Interviewer: The starting design is an antibody Fv against small ribosomal subunit protein uS8 from Ureaplasma parvum serovar 3.

The target sequence is: MYLDPIAELITKINNGRKAHKAEVSFATSKLKTAILELLVKEGYIKSYDIRPTENNKSETVVKLKYKNQTTSSINGFKQISKPGLRIYSTHLNLPKVLNGLGIAIITTSKGVMSDKQARKENVGGEVIAYVW

The starting design is: VH: QVQLVQSGAEVKKPGASVKVSCKASGYSFTNNYMHWVRQAPGQGLEWMGRIYPKNGKTKYAPRLQDRVTMTRDTSTSTVYMELSSLRSEDTAVYYCARAVFGVIDYWGQGTTVTVSS VL: DVVMTQSPLSLPVTLGQPASISCKSSQSLVASDGFNELNWFQQRPGQSPRRLIYWNEYRSSGVPDRFSGSGSGTDFTLKISRVEAEDVGVYYCMQDQHDPYTFGQGTRLEIK

Computed backbone of the complex, before any changes:
Amino acid sequence: MYLDPIAELITKINNGRKAHKAEVSFATSKLKTAILELLVKEGYIKSYDIRPTENNKSETVVKLKYKNQTTSSINGFKQISKPGLRIYSTHLNLPKVLNGLGIAIITTSKGVMSDKQARKENVGGEVIAYVW
Amino acid sequence: QVQLVQSGAEVKKPGASVKVSCKASGYSFTNNYMHWVRQAPGQGLEWMGRIYPKNGKTKYAPRLQDRVTMTRDTSTSTVYMELSSLRSEDTAVYYCARAVFGVIDYWGQGTTVTVSS
Amino acid sequence: DVVMTQSPLSLPVTLGQPASISCKSSQSLVASDGFNELNWFQQRPGQSPRRLIYWNEYRSSGVPDRFSGSGSGTDFTLKISRVEAEDVGVYYCMQDQHDPYTFGQGTRLEIK
């Protein structure tokens, strides 16, 4: 079990895409699922499925997305907020990610959303990660 | 446009204290860490610590933690660094530096502090 | 504390020629997400430091593409593909993976 579930999700996706894997898997959680929904919506991953495992637990399997045989749809996935260094932003002060080509993933009072959506909905929150 | 404007140069005697201010504008003051870094004449850079302006939490370099205090005033978007029990070796340019997403990216103009007997 | 060691400490370069600065850390700078927490700063004479590179390989806005970072783990390199007169100054690597943050000693780049 990872001490930081978000670091687990990011690390496994990063390792999987760099190794050109079709899928990666990790333990299911509500926050991970919300992040994956955003990644599917924004076109960074193909899909995900949740499967039951032993002891009434669940496993999430993520199908990675590639533009061609070797080029991942994710160019980078960086954790921003971590236990020793929490990062927050308001919707008015969310900086653009890498020349505006990616998104910041933000936990808000209205759910997990991109920086673009957070600006549209006039909410701020904790910046979990950047993806591009 | 981001600006970090620091207070003016100071001349102090050994054993005194100095308090340097750094006024921020052009970004979310409370949501971004502010760091202090110093540079002795002709020398490299030394990280002194950081403050999170939203709640005032600090982390200091162990070498300085007994003598440095960082505070902020959210109503004026200003951070302060106070160094006590000054020694001649504390003669340096003192910089505030903003971090965005945990990474230092923008530096103030620097404040020269001279400690001489 | 993580010790950051730069080489060379003095780097005279002919205009238009490449330059390369090494930075080695006493501990790994790899974060849990696989990124290297290594930064490069430039300090021109009489000025404040300016960030060139963050996360080892990402250029700050407004930094020319002749600047690039490479390496991983404990060994890092800043490259300038063609040195220009405006590149004169001192270059520092800095790690922000471990508290306290620590800098290399600096590399003075000069035009010969």

How does it sit?

Designer: All structures and binding effects here come from computation rather than measurement. Binder residues carry HC for heavy chain or LC for light chain, numbered sequentially along each chain; all others are the target's.

LC Asp33 forms a salt bridge with target Lys78, and LC Glu37 pairs with Lys78 and Lys82. LC Phe35, LC Trp55 and LC Tyr58 gather around target Trp132. HC Phe101 rests against Ile80, Pro95, Val127 and Tyr130, while the first HC loop meets Leu85, Tyr88, Ser89 and Asn93.

Interviewer: How would predicted binding shift with proline in place of HC Gly102 and methionine in place of LC Tyr58?

Designer: It would likely weaken sharply, with no reliable binding mode. In the baseline, our best design so far, HC Gly102 grazes target Leu85 and Ile87, and LC Tyr58 lies against Leu98 and Trp132. Proline may distort the loop, and methionine gives up an aromatic face, but this step cannot separate those effects.

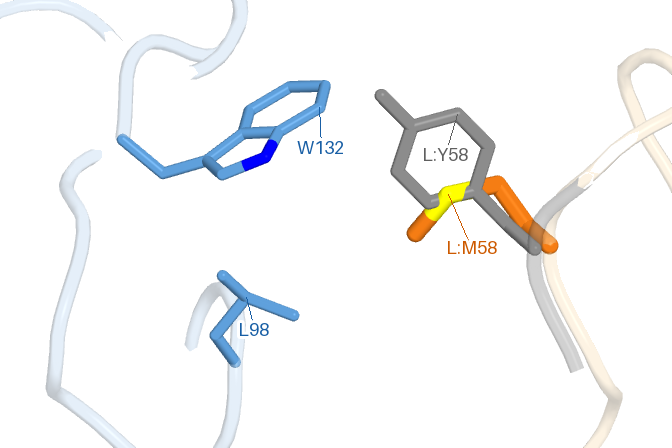
Methionine in place of LC Tyr58 near target Leu98 and Trp132, with the old side chain gray, the new one orange and target residues blue. Here and below, any dashes link polar atoms that lie close in one sampled model; the text goes by what most predictions agree on, which may be fewer bonds.

Interviewer: Would proline in place of LC Trp55 give me a better binder?

Designer: No, a much worse one is predicted, with no dependable placement. The tryptophan spans target Lys78, Ile80 and Trp132. Proline offers far less surface and restricts the backbone, so it probably cannot fill that space.

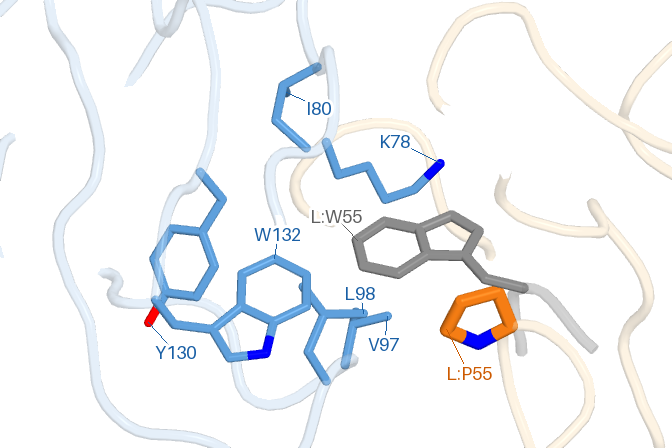
Proline in place of LC Trp55, with target Lys78, Ile80 and Trp132.

Interviewer: True or false: asparagine in place of LC Ser32, with glutamate in place of LC Asp33, is expected to favor binding.

Designer: False; the pair is predicted to disfavor it strongly, leaving the pose uncertain. The backbones of LC Ser32 and LC Asp33 hydrogen-bond to target Thr11 and Asn14 respectively, and the aspartate also engages Lys78 and the Gln79 backbone. Glutamate keeps the charge, but both replacements are larger, and either may upset this close fit.

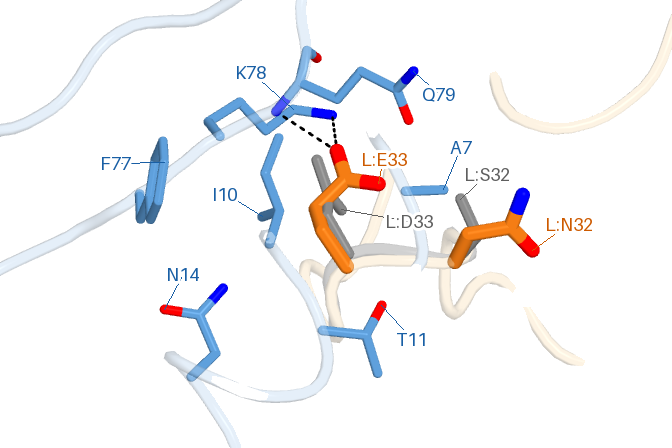
Asparagine in place of LC Ser32 and glutamate in place of LC Asp33, with target Thr11, Asn14, Lys78 and Gln79.

Interviewer: Weaker or stronger: the binder with isoleucine in place of LC Trp55?

Designer: Far weaker, by prediction, and no convincing complex emerges. Isoleucine is hydrophobic and lacks proline's backbone constraint. Together, the two results suggest that target Lys78, Ile80 and Trp132 need the breadth of a flat ring system.

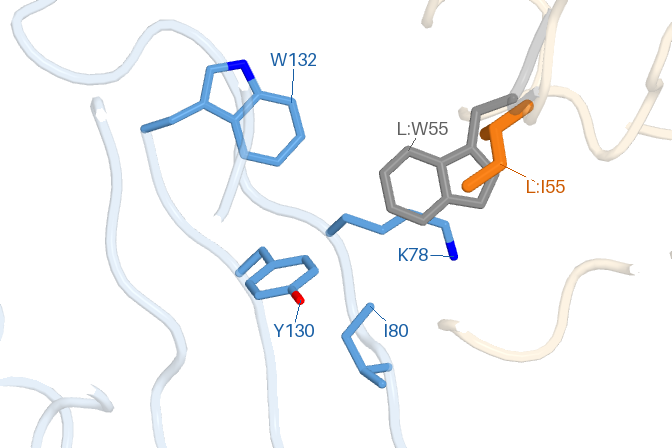
Isoleucine in place of LC Trp55, laid onto the baseline pose beside target Lys78, Ile80 and Trp132.

Interviewer: Does histidine in place of LC Asp33 push predicted affinity up or down?

Designer: Down, a long way, with no settled pose. Aspartate's compact negative group suits both the charge of target Lys78 and the backbone of Gln79. A bulkier, mostly neutral ring probably cannot do both jobs.

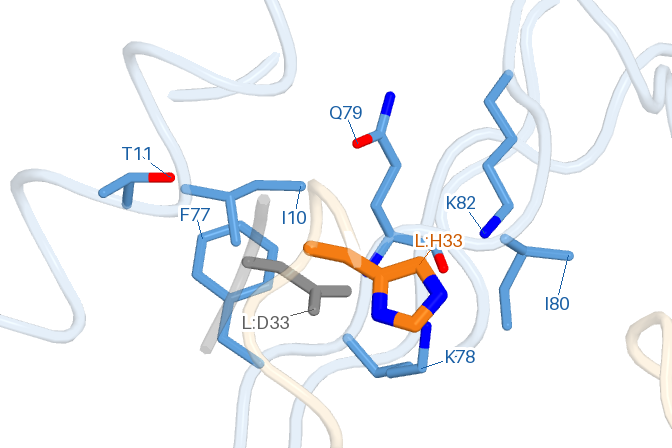
Histidine in place of LC Asp33, laid onto the baseline pose beside target Lys78 and Gln79.

Interviewer: How would binding shift with serine in place of HC Asn31, tyrosine in place of HC Phe101 and aspartate in place of LC Glu37?

Designer: It is expected to weaken greatly, and the new contacts are unresolved. Serine could lose touch with target Tyr88 and Ser89, tyrosine brings a hydroxyl to the nonpolar patch around Ile80 and Pro95, and aspartate may fall short of Lys78 and Lys82. Any of these could be responsible.

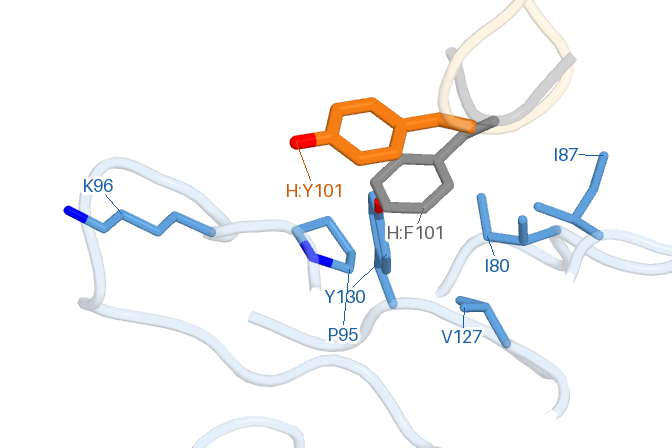
Tyrosine in place of HC Phe101, with target Ile80, Pro95, Val127 and Tyr130.

Interviewer: Would ordering glycine in place of LC Ser32 get me a better binder?

Designer: Yes, a better one is predicted, and it becomes the baseline. The hydrogen bond to target Thr11 survives because it comes from the binder's backbone, and neighboring LC Asp33 gains contact with Ile10. Removing the side chain may let the loop settle closer to that target helix.

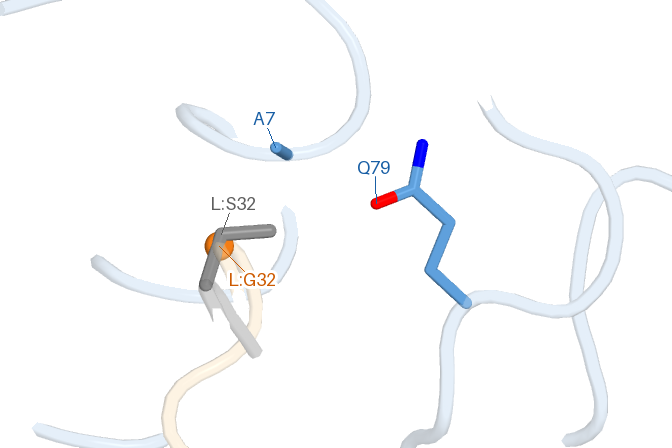
Glycine in place of LC Ser32, with target Ala7 and Gln79.

Interviewer: True or false: modelled binding benefits from tyrosine in place of HC Asn32, histidine in place of HC Val100 and methionine in place of HC Phe101.

Designer: False; modelled binding suffers badly, with no trustworthy pose. HC Asn32 has no lasting target contact, and HC Val100 only brushes Val97. Losing the HC Phe101 ring against Ile80, Pro95 and Tyr130 is a plausible cause, although it is not isolated.

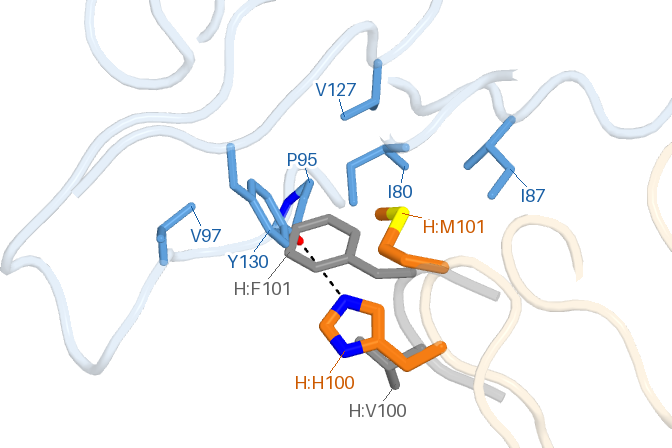
Histidine in place of HC Val100 and methionine in place of HC Phe101, with target Ile80, Pro95, Val97 and Tyr130.

Interviewer: Weaker or stronger: serine in place of HC Asn31, serine in place of LC Gly32 and asparagine in place of LC Asp33?

Designer: Much weaker in the prediction, without a clear placement. This step undoes the helpful glycine, shortens a side chain that skims target Tyr88, Ser89 and Thr90, and removes a charge facing Lys78. Asparagine resembles aspartate in shape but cannot form its salt bridge, which may contribute.

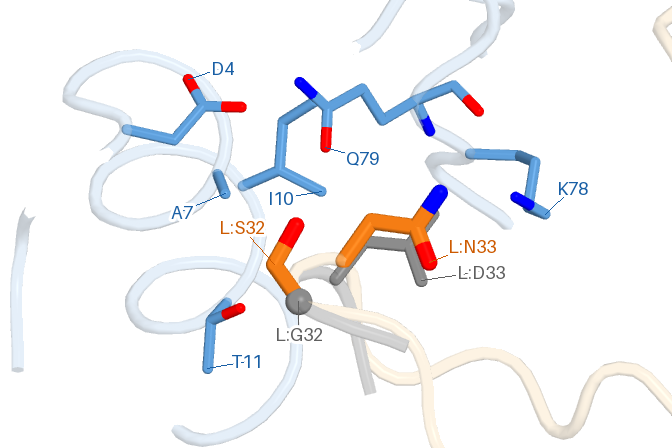
Serine in place of LC Gly32 and asparagine in place of LC Asp33, laid onto the baseline pose near target Thr11, Lys78 and Gln79.

Interviewer: What about asparagine in place of HC Gly102 with aspartate in place of LC Ser60: does expected affinity go up or down?

Designer: Up, as computed, and both join the baseline. Where glycine only grazes target Ile87, HC Asn102 hydrogen-bonds to the backbones of Ile80 and Leu85 and nestles against Leu85 and Ile87. An amide can satisfy exposed backbone groups even among hydrophobic residues. HC Lys54 also gains contact with Tyr88. LC Asp60, like the serine before it, makes no persistent contact, so asparagine is the likelier contributor, though that remains unproven.

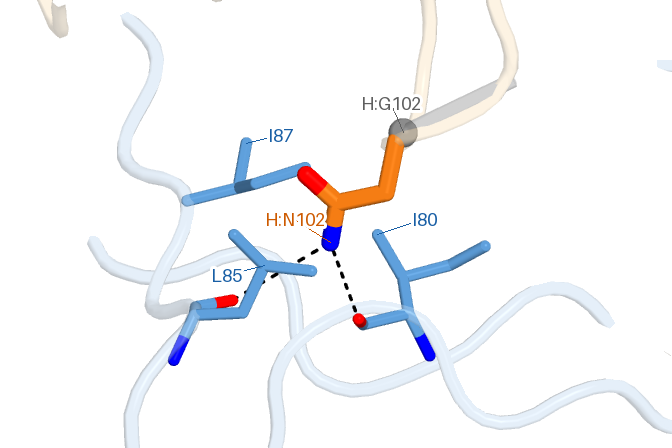
Asparagine in place of HC Gly102, with target Ile80, Leu85 and Ile87.

Interviewer: How would binding respond to threonine in place of HC Ser28, methionine in place of HC Tyr33 and glutamate in place of LC Phe35?

Designer: The prediction is a steep drop, with no well-defined complex. In the baseline, HC Ser28 touches target Asn93, HC Tyr33 covers Leu85 and Ile87 while hydrogen-bonding to the Arg86 backbone, and LC Phe35 meets Phe77, Lys78 and Trp132. Losing both rings and putting a charge beside target aromatics could each be costly.

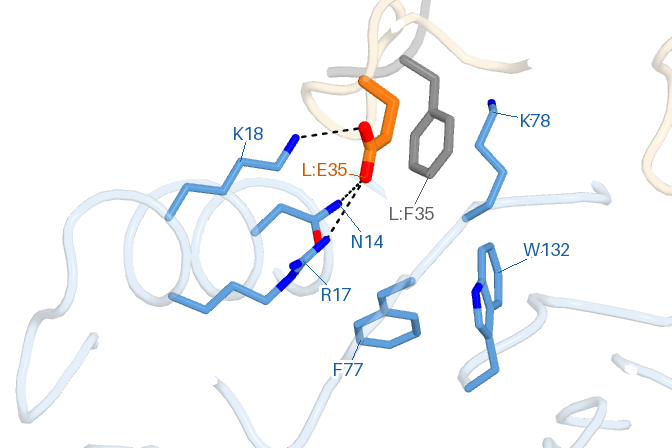
Glutamate in place of LC Phe35, with target Phe77, Lys78 and Trp132.

Interviewer: Would phenylalanine in place of LC Tyr58 make a better binder?

Designer: No, it is predicted to be far worse, and its placement is unclear. LC Tyr58 leans on target Trp132, which phenylalanine should also manage. The missing hydroxyl has no evident target hydrogen bond, so the contacts don't explain this result.

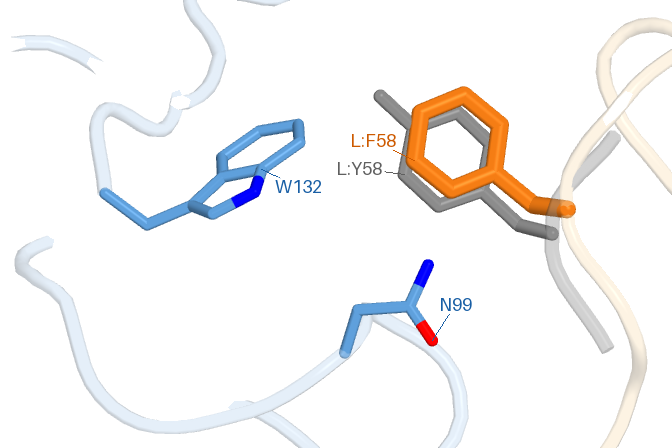
Phenylalanine in place of LC Tyr58, with target Asn99 and Trp132.

Interviewer: True or false: leucine in place of HC Asn31, with histidine in place of LC Asp33, would improve predicted binding.

Designer: False; predicted binding falls heavily, and no credible pose appears. Leucine replaces a polar group beside target Tyr88 and Ser89. Histidine again removes the acid facing Lys78, and its earlier result alone suggests it could account for the loss.

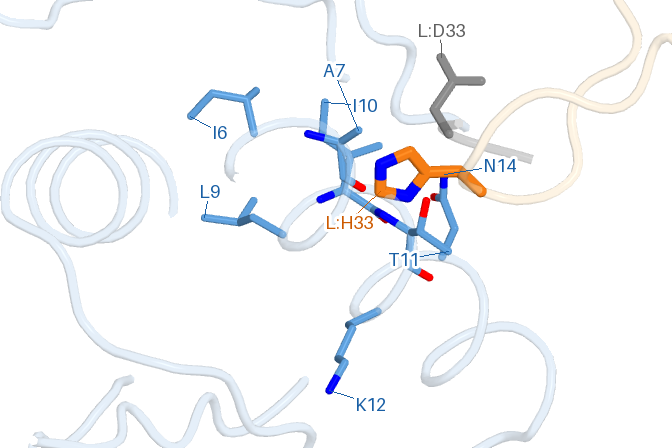
Histidine in place of LC Asp33, laid onto the baseline pose near target Ile10, Thr11 and Asn14.

Interviewer: Weaker or stronger: aspartate in place of HC Asn32, glutamine in place of HC Lys54 and histidine in place of HC Val100?

Designer: Stronger, as modelled, and all three enter the baseline. HC Gln54 trades lysine's packing against target Tyr88 for a hydrogen bond to its backbone, and HC Asn31 gains one to Ser89. Neither HC Asp32 nor HC His100 holds a target contact, and valine's faint touch on Pro95 disappears. Better polar pairing along this target strand may explain the gain, but no single substitution can be credited.

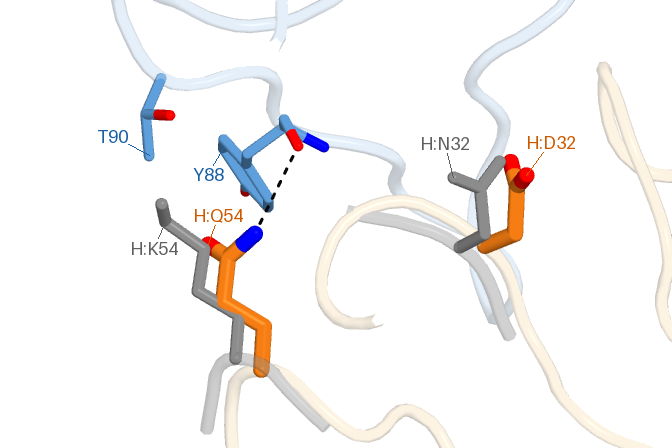
Glutamine in place of HC Lys54 and aspartate in place of HC Asn32, with target Tyr88 and Thr90.

Interviewer: In your view, does lysine in place of LC Tyr58 move computed affinity up or down?

Designer: Down, in the prediction, so the baseline stands. The contact with target Trp132 is lost, and lysine merely brushes Leu98. HC Tyr33 picks up Ile87 and HC Phe101 picks up Val127, apparently without compensating. Since phenylalanine also fares poorly, losing the ring is probably not the whole story.

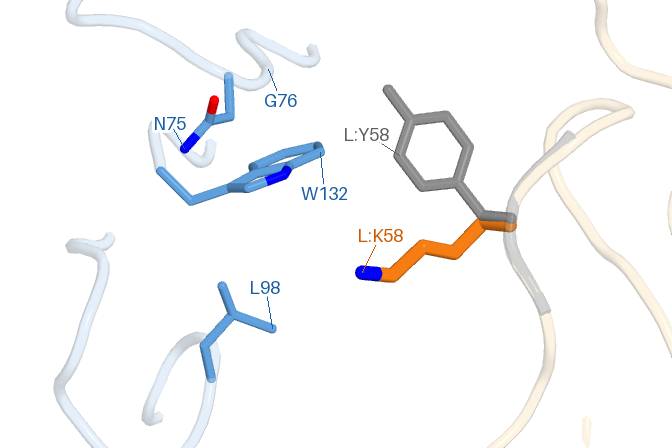
Lysine in place of LC Tyr58, with target Leu98 and Trp132.

Interviewer: Which design comes out best overall?

Designer: The one carrying HC Asp32, HC Gln54, HC His100, HC Asn102, LC Gly32 and LC Asp60. It is predicted to bind far better than the start, with moderate confidence in its interface.

Its sequence is: VH: QVQLVQSGAEVKKPGASVKVSCKASGYSFTNDYMHWVRQAPGQGLEWMGRIYPQNGKTKYAPRLQDRVTMTRDTSTSTVYMELSSLRSEDTAVYYCARAHFNVIDYWGQGTTVTVSS VL: DVVMTQSPLSLPVTLGQPASISCKSSQSLVAGDGFNELNWFQQRPGQSPRRLIYWNEYRDSGVPDRFSGSGSGTDFTLKISRVEAEDVGVYYCMQDQHDPYTFGQGTRLEIK

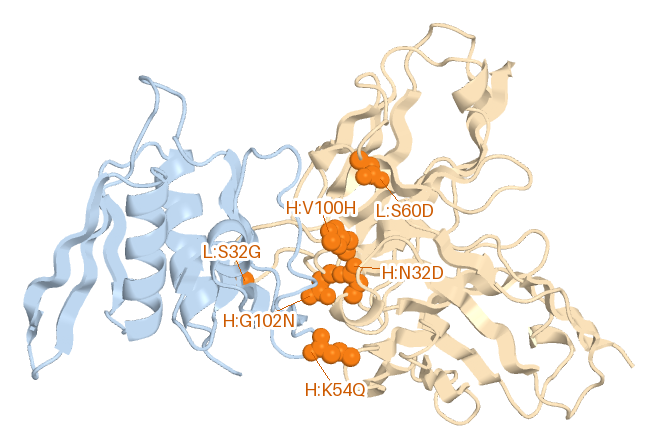
The whole final complex, with the target pale blue, the binder pale orange and side chains that differ from the start as orange spheres.

Interviewer: What does this target want from a binder?

Designer: The predictions favor acids facing target Lys78 and Lys82, supplied by LC Asp33 and LC Glu37, with tiny LC Gly32 beside the helix. They favor aromatics around Trp132, particularly LC Trp55 and LC Tyr58. Keeping LC Phe35, HC Tyr33 and HC Phe101 also looks sensible, though that evidence comes from combined substitutions. The same caution applies to the amides HC Asn102 and HC Gln54, which reach target backbone at Ile80, Leu85 and Tyr88.

The predictions argue against shrinking those rings, neutralizing or enlarging LC Asp33, and assuming that a similar side chain is a safe swap.